Single-residue swaps in a nanobody modelled against a Microgenomates toxin

The target was a toxin from the Microgenomates group, or possibly one domain of it: MVFKFKYNVSFDSDKNTLLKETRGMSFEDLLDLVYNGKVLDNIEHNNLKKHPNQSVLIIKTTGYVYAMPYVIDDKKKMIFLKTAYPSHNLTKKYAKNNTG

The starting binder was a 124-residue nanobody: QVQLQQSGGGLVQAGGSLRLSCAASGRTSSRYTVGWFRQAPGKEREFVGGIYGPIFADTYADSVRGRFTISRDDAKATVYLQMNSLKPEDTAVYYCATQSREALPTGSEDYYIWGQGTQVTVSS

Computed backbone of the complex, before any changes:
Amino acid sequence: MVFKFKYNVSFDSDKNTLLKETRGMSFEDLLDLVYNGKVLDNIEHNNLKKHPNQSVLIIKTTGYVYAMPYVIDDKKKMIFLKTAYPSHNLTKKYAKNNTG
Amino acid sequence: QVQLQQSGGGLVQAGGSLRLSCAASGRTSSRYTVGWFRQAPGKEREFVGGIYGPIFADTYADSVRGRFTISRDDAKATVYLQMNSLKPEDTAVYYCATQSREALPTGSEDYYIWGQGTQVTVSS
């Protein structure tokens, strides 16, 4: 099964280059995982004072769980990917069966 | 704890329409991912379609694409499956299922809470 976003997706090319160089993982790599259903959750950003309209996709990889913050622009029908980072804490959180 | 209550099944003539409902109860306000599945006698359970968090498009099995539509009423915590142009091969027990999160599940094993099932019978 292949998933799609409702809106067009964009990101900064310089940030993407930095991600490739520092993490070995591009936005395209993470998007491929999203399209193939490797999304474990979609949560509100934990610093809403600084980022009031920002949400975070929680993405399963073969290694660490990645967080990918994004914003939605409903007027432009755009999703903008801000950054992405692996997280030991999220990897632990989502490796366990968290049901609610 | 979330529970799913299904309704809206029944007997309908080929070419007809039905609307199934899947109402969540308990502590849900919910933007939970909901999947629809069906199982005909003697066959494996198959995926019908899914509705996900607010940024993802709905998905549909090829066999129902263009005929079935999923919608959500957040105020009622209810997901609907609108079935149009029904065919005898659509005859099955239909199930809705959900997770506690806005995940993108790829198989039935990724859904933790299941509705009780609703019989849909399409006569020729």

Residues were numbered sequentially along each chain, without an antibody numbering scheme. All structures were predicted, and each effect on binding was judged computationally from the modelled interface, with nothing measured.

The site had two adjoining parts. The binder's CDR2 loop ran along the target's N-terminal segment, M1 to K6, and set I55 and F56 against a hydrophobic patch of target F5, V34, L57, Y70, I72 and I79. Its CDR3 loop followed target G37 to N42 and also reached F3, Y94 and the C-terminus. Each mutant carried one swap and was compared with the running best, initially the starting nanobody.

The first mutant, F56K, replaced the CDR2 phenylalanine that rested against target F5, V34 and L57. It was predicted to be severely damaging, and no reliable binding arrangement emerged. Lysine probably brought a charge into a nonpolar patch where little could compensate for the loss of surrounding water.

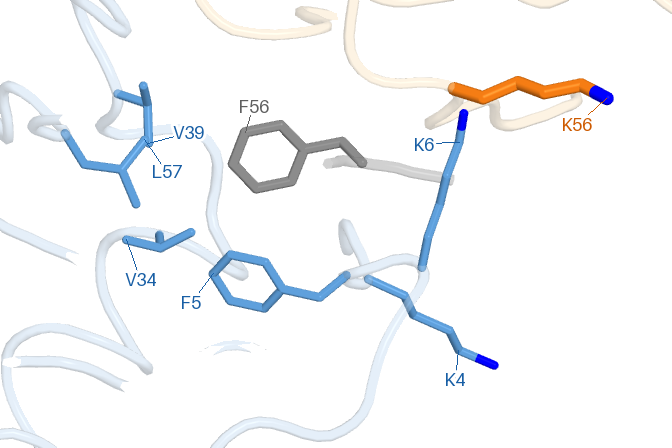
F56K laid onto the earlier design's pose near target F5, V34 and L57, with the old side chain gray, the new one orange and target residues blue. Dashes in these pictures mark polar contacts in a single prediction; a bond that most other predictions lack is treated as absent in the text.

Y52P removed a CDR2 tyrosine that lay against target F3. This swap too was predicted to be highly damaging, leaving the nanobody's placement uncertain. The loss of aromatic contact was a likely cause, and proline, which restricts the backbone and lacks an amide hydrogen, may also have distorted the loop.

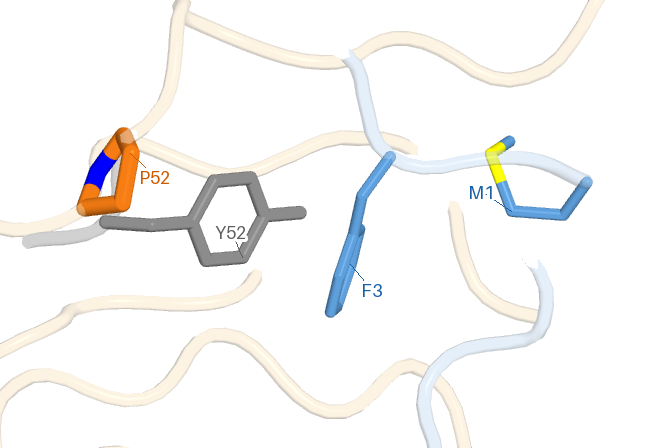
Y52P beside target M1 and F3.

F56Y added a hydroxyl to the binder ring that touched target F5, V34 and L57. The predicted effect was severely damaging, with no dependable model of the complex. The patch may have offered neither room nor a hydrogen-bond partner for the extra polar group.

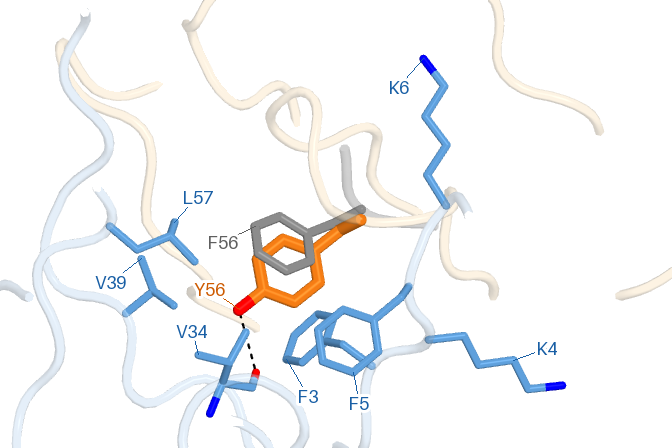
F56Y with target F5, V34, V39 and L57.

In CDR3, L104I altered a leucine that contacted target F3, G37 and V39 and formed a backbone hydrogen bond with V39. The swap was predicted to be very damaging, and the mutant could not be placed with confidence. Isoleucine matches leucine in size but branches closer to the backbone, so the result suggested that shape mattered here as well as hydrophobicity.

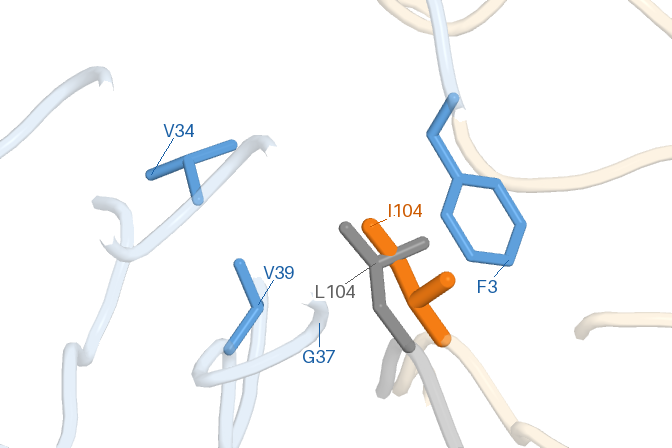
L104I with target F3, V34, G37 and V39.

A57E changed a CDR2 alanine that touched target K4 and was hydrogen-bonded to it, backbone to backbone. It was predicted to be advantageous and became the running best. The glutamate kept both interactions and also reached target K6, although binder I55 lost contact with target L57. A negative charge between two lysines plausibly accounted for the gain.

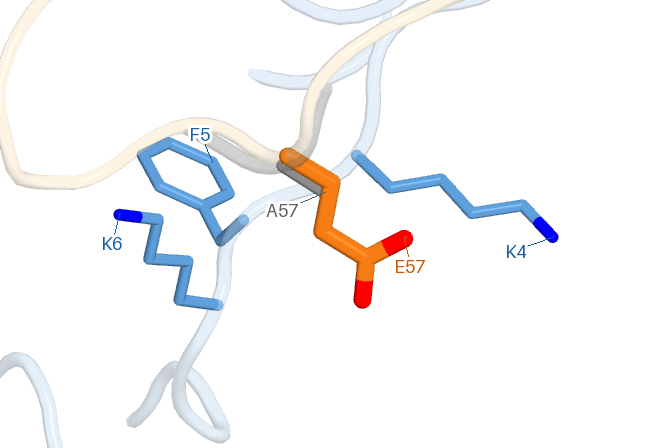
A57E alongside target K4, F5 and K6.

On the A57E background, T106F enlarged a CDR3 threonine that only grazed target F3, N36 and G37. The prediction was strongly damaging. The phenylalanine found no lasting contact and the nanobody shifted. Binder F47 and T59 left target M1 and binder F56 left target L57, while binder Y52, P54 and I55 picked up target M1, I72 and L57, respectively. The ring was probably too bulky for the original arrangement.

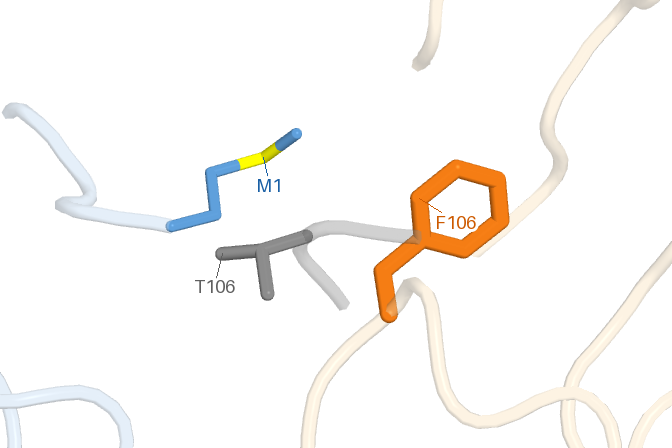
T106F near target M1, with the old binder laid onto the new pose.

T106L put leucine at the same lightly engaged position. It was predicted to be damaging, though less so than phenylalanine. The leucine did settle against target F3, so the contacts alone did not explain the decline.

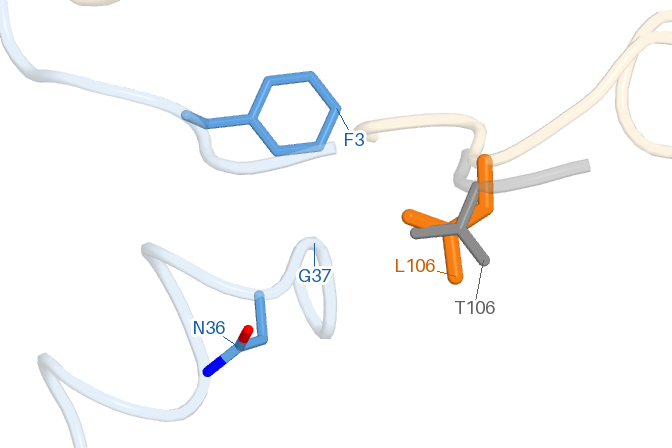
T106L with target F3, N36 and G37.

L104Y substituted tyrosine for the binder leucine seated among target F3, G37 and V39. This mutant was predicted to be severely damaging and yielded no trustworthy placement. A longer, rigid ring probably could not occupy the space that suited leucine.

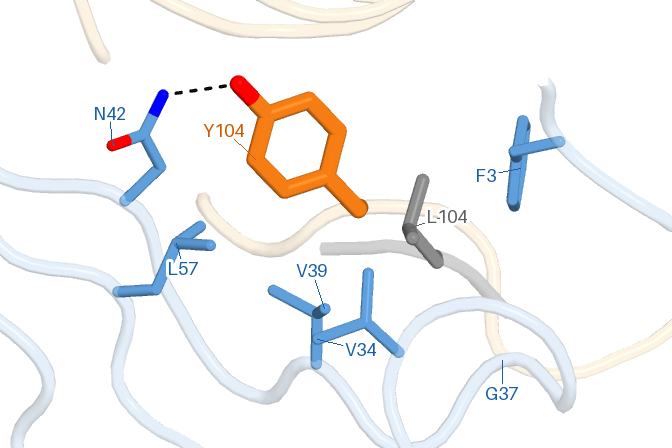
L104Y with target F3, G37, V39 and N42.

E102G removed the side chain of a CDR3 glutamate that lay against target N42, hydrogen-bonded to it, and also bonded to target D41 through its own backbone. The swap was predicted to be advantageous, and the A57E/E102G double mutant became the running best. Glycine retained the bond to D41 but gave up N42. Meanwhile, R31 in the binder's CDR1 gained hydrogen bonds to target S55 and the backbone of target I43. Binder I55 regained target L57, and binder T59 lost target F3. Removing the glutamate may have cleared a path for R31, relieved repulsion from D41, or let the loop bend more easily.

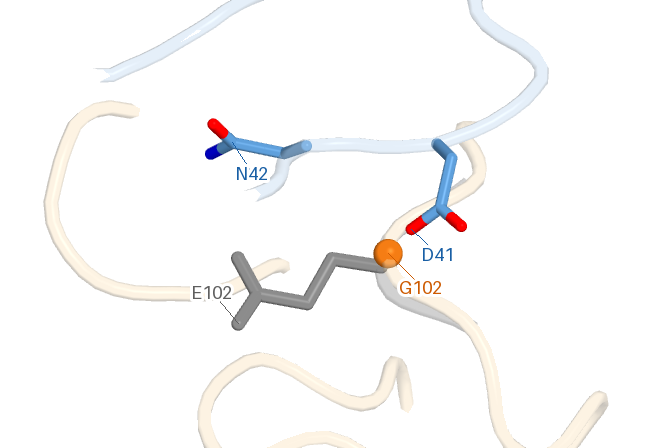
E102G beside target D41 and N42.

T106K, made on this double mutant, placed lysine where the binder threonine had brushed target F3, N36 and G37. It was predicted to be damaging. The lysine hydrogen-bonded to the backbone of target N36, but binder R31 exchanged its bond to target I43 for simple contact. Phenylalanine, leucine and lysine had all fared worse than threonine, which suggested that added bulk was unwelcome whatever its chemistry.

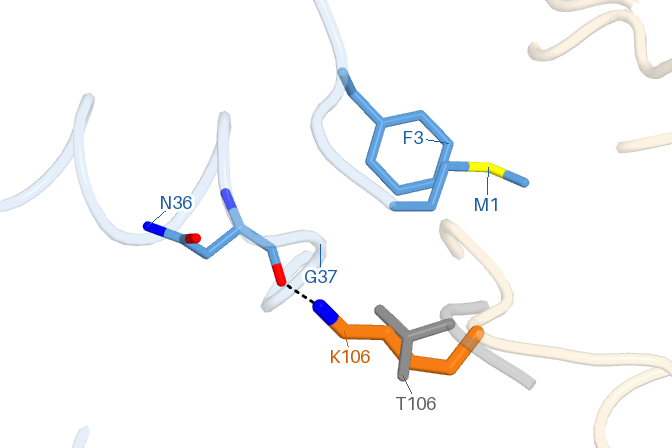
T106K with target F3, N36 and G37.

P54E replaced a CDR2 proline whose backbone was hydrogen-bonded to target K6. The swap was predicted to be tolerated, with no clear gain, and was not carried forward. The glutamate made only glancing contact with K6, while binder R31 gained contact with target I43. An additional acid near this lysine apparently offered little net benefit.

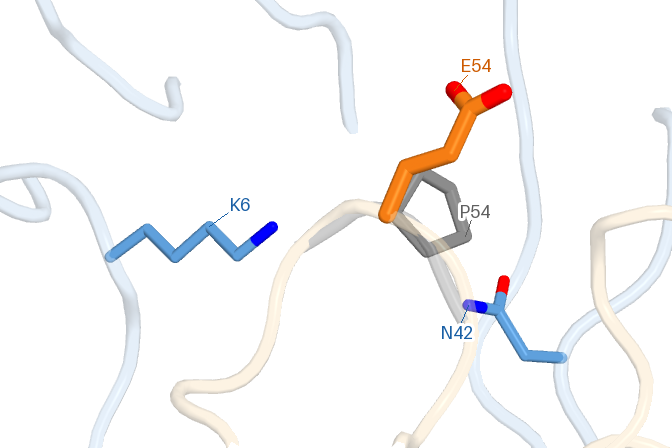
P54E near target K6 and N42.

Y112R changed a CDR3 tyrosine that, in the running best, leaned on N98 and T99 near the target's C-terminus. A damaging effect was predicted. The arginine instead touched the terminal G100 and hydrogen-bonded to its backbone. Elsewhere, binder P105 gained target F3 and binder T59 lost target M1. The bond to a probably mobile chain end seemed a poor substitute for the ring's broad surface.

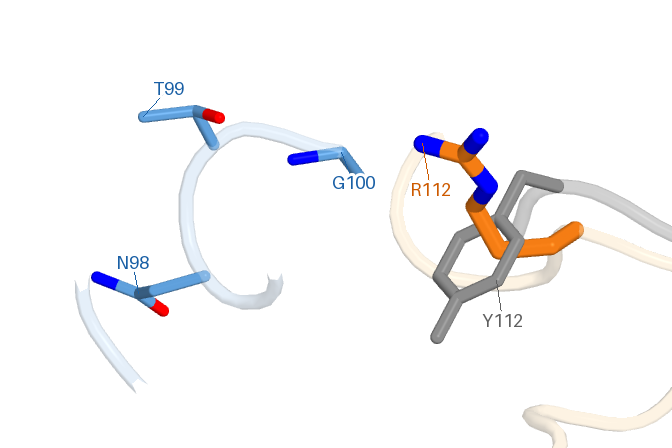
Y112R with target N98, T99 and G100.

E57D shortened the binder glutamate that contacted target K4 and K6. It was predicted to be tolerated, and the running best kept glutamate. Aspartate preserved the backbone bond to K4 and the contact with K6, but no longer lay against K4. The similar outcomes were consistent with charge mattering more than length at this position.

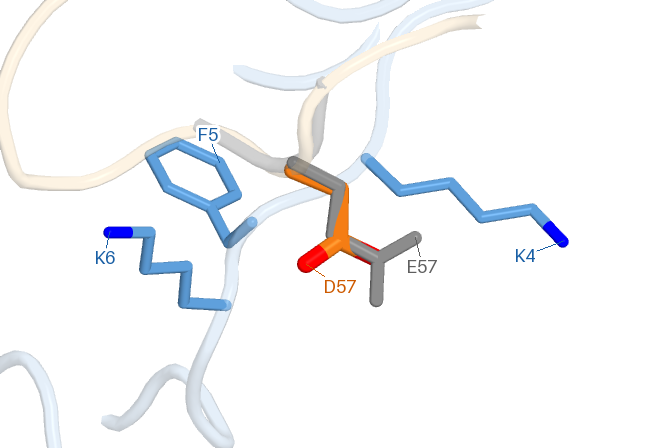
E57D alongside target K4, F5 and K6.

L104E introduced an acid in place of the binder leucine that met target F3, G37 and V39. It was predicted to be highly damaging, and the complex could not be modelled with confidence. Burying a carboxylate among these nonpolar residues would probably have been costly.

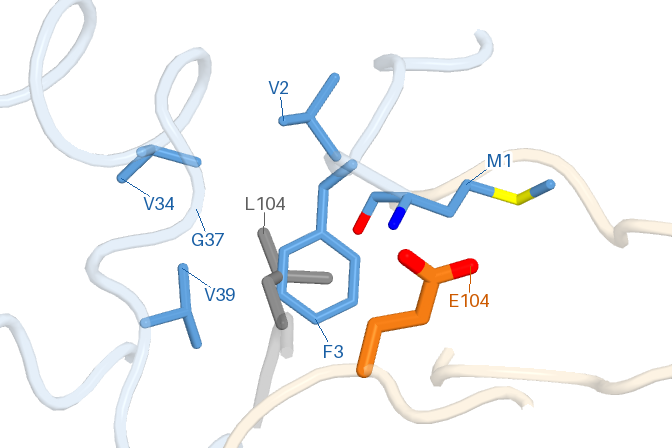
L104E with target F3, V34, G37 and V39.

Y52R exchanged the binder tyrosine on target F3 for arginine. The swap was predicted to be severely damaging and gave no convincing arrangement of the two proteins. Since proline had done likewise, the simplest inference was that the position needed its aromatic ring. A positive charge near target K4 may have added to the cost.

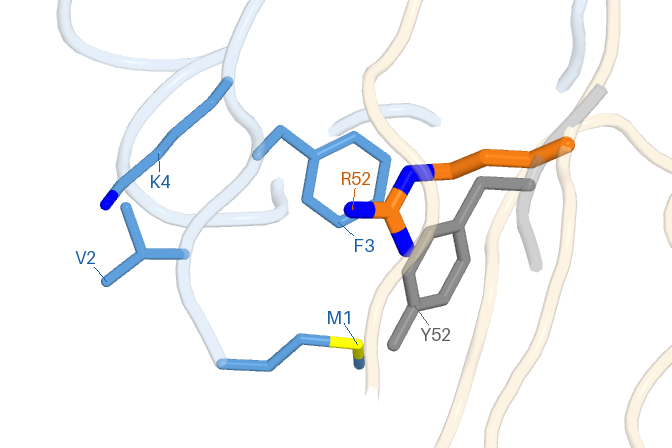
Y52R near target M1, F3 and K4.

Y112D put aspartate in place of the binder ring resting on target N98 and T99. The predicted effect was strongly damaging, more so than with arginine. Aspartate held no consistent contact with the target, and binder R31 still touched target I43 but lost its hydrogen bond there. Both swaps at 112 pointed to the value of the ring, with the short acid apparently least able to replace it.

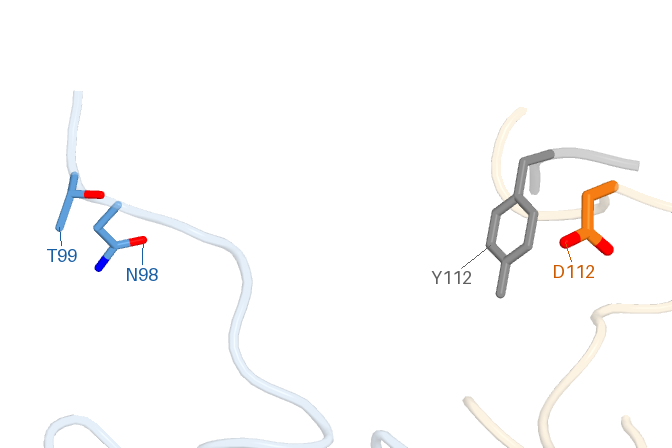
Y112D near target N98 and T99.

L104Y was then made on the double mutant, where the binder leucine still contacted target F3, G37 and V39. It was again predicted to be severely damaging, although this time the contacts could be read. The tyrosine touched F3 and V39 and hydrogen-bonded to target N42, but lacked the G37 contact and the backbone bond to V39. Binder R31 lost its bonds to target N42 and I43, and binder F47 left target M1. New contacts from binder P54 to target I72 and binder F56 to target F3 did not compensate. The larger ring appeared to disturb both the backbone pairing and the R31 network.

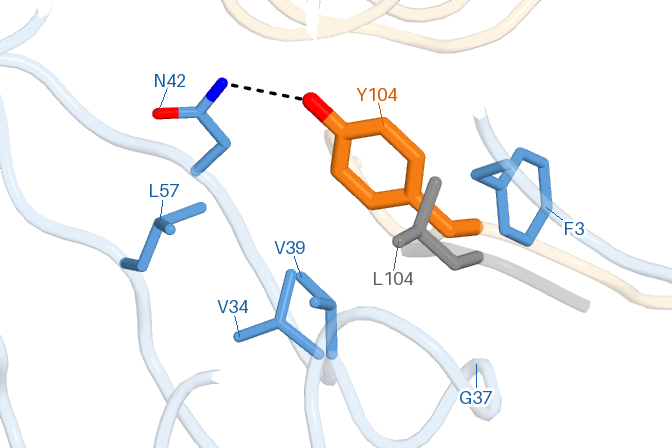
L104Y on the double mutant, with target F3, G37, V39 and N42.

F56L replaced the binder phenylalanine on target F5, V34 and L57 with a smaller hydrophobic residue. It was predicted to be damaging, though less so than lysine or tyrosine had been on the starting nanobody. Leucine reached only F5. Binder P54 lost its backbone bond to target K6, while binder R31 gained contact with target I43. Leucine probably suited the patch chemically but underfilled it.

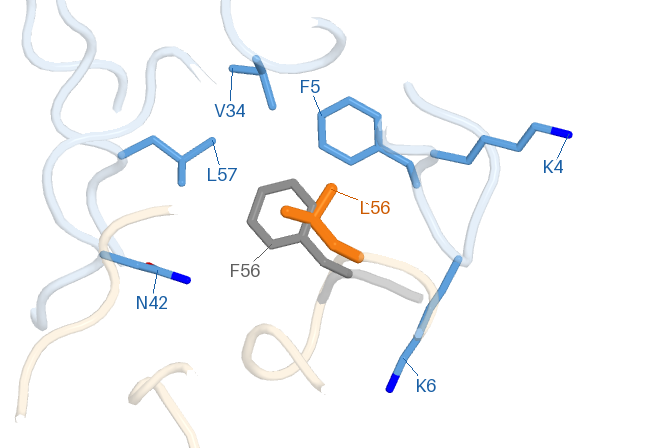
F56L with target F5, K6, V34 and L57.

The best design overall carried A57E and E102G, had a confidently modelled interface, and was predicted to bind far better than the starting nanobody: QVQLQQSGGGLVQAGGSLRLSCAASGRTSSRYTVGWFRQAPGKEREFVGGIYGPIFEDTYADSVRGRFTISRDDAKATVYLQMNSLKPEDTAVYYCATQSRGALPTGSEDYYIWGQGTQVTVSS

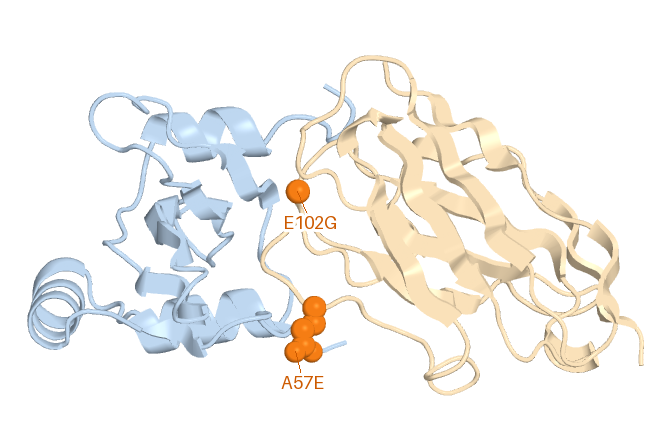
The whole final complex, with the target pale blue, the binder pale orange and the swaps A57E and E102G marked by orange spheres.

The predictions favored a binder with closely fitted hydrophobic and aromatic side chains: phenylalanine at 56 against target F5, V34 and L57, leucine at 104 against target F3, G37 and V39, and tyrosines at 52 and 112 against target F3 and N98/T99, respectively. Binder I55 also contacted much of the hydrophobic patch but was never swapped. Backbone hydrogen bonds to target K4, K6, V39 and D41 held the loops alongside these contacts.

Around this core, the models favored an acid of either length at binder 57, beside target K4 and K6, and glycine over glutamate at 102, with binder R31 bonding to target N42, I43 and S55. Position 54 accepted proline or glutamate. The predictions argued against charges at 52, 56, 104 and 112, proline at 52 and larger side chains at 106. Even conservative swaps at 56 and 104 were disfavored, and a new hydrogen bond or contact was not in itself a sign of better predicted binding.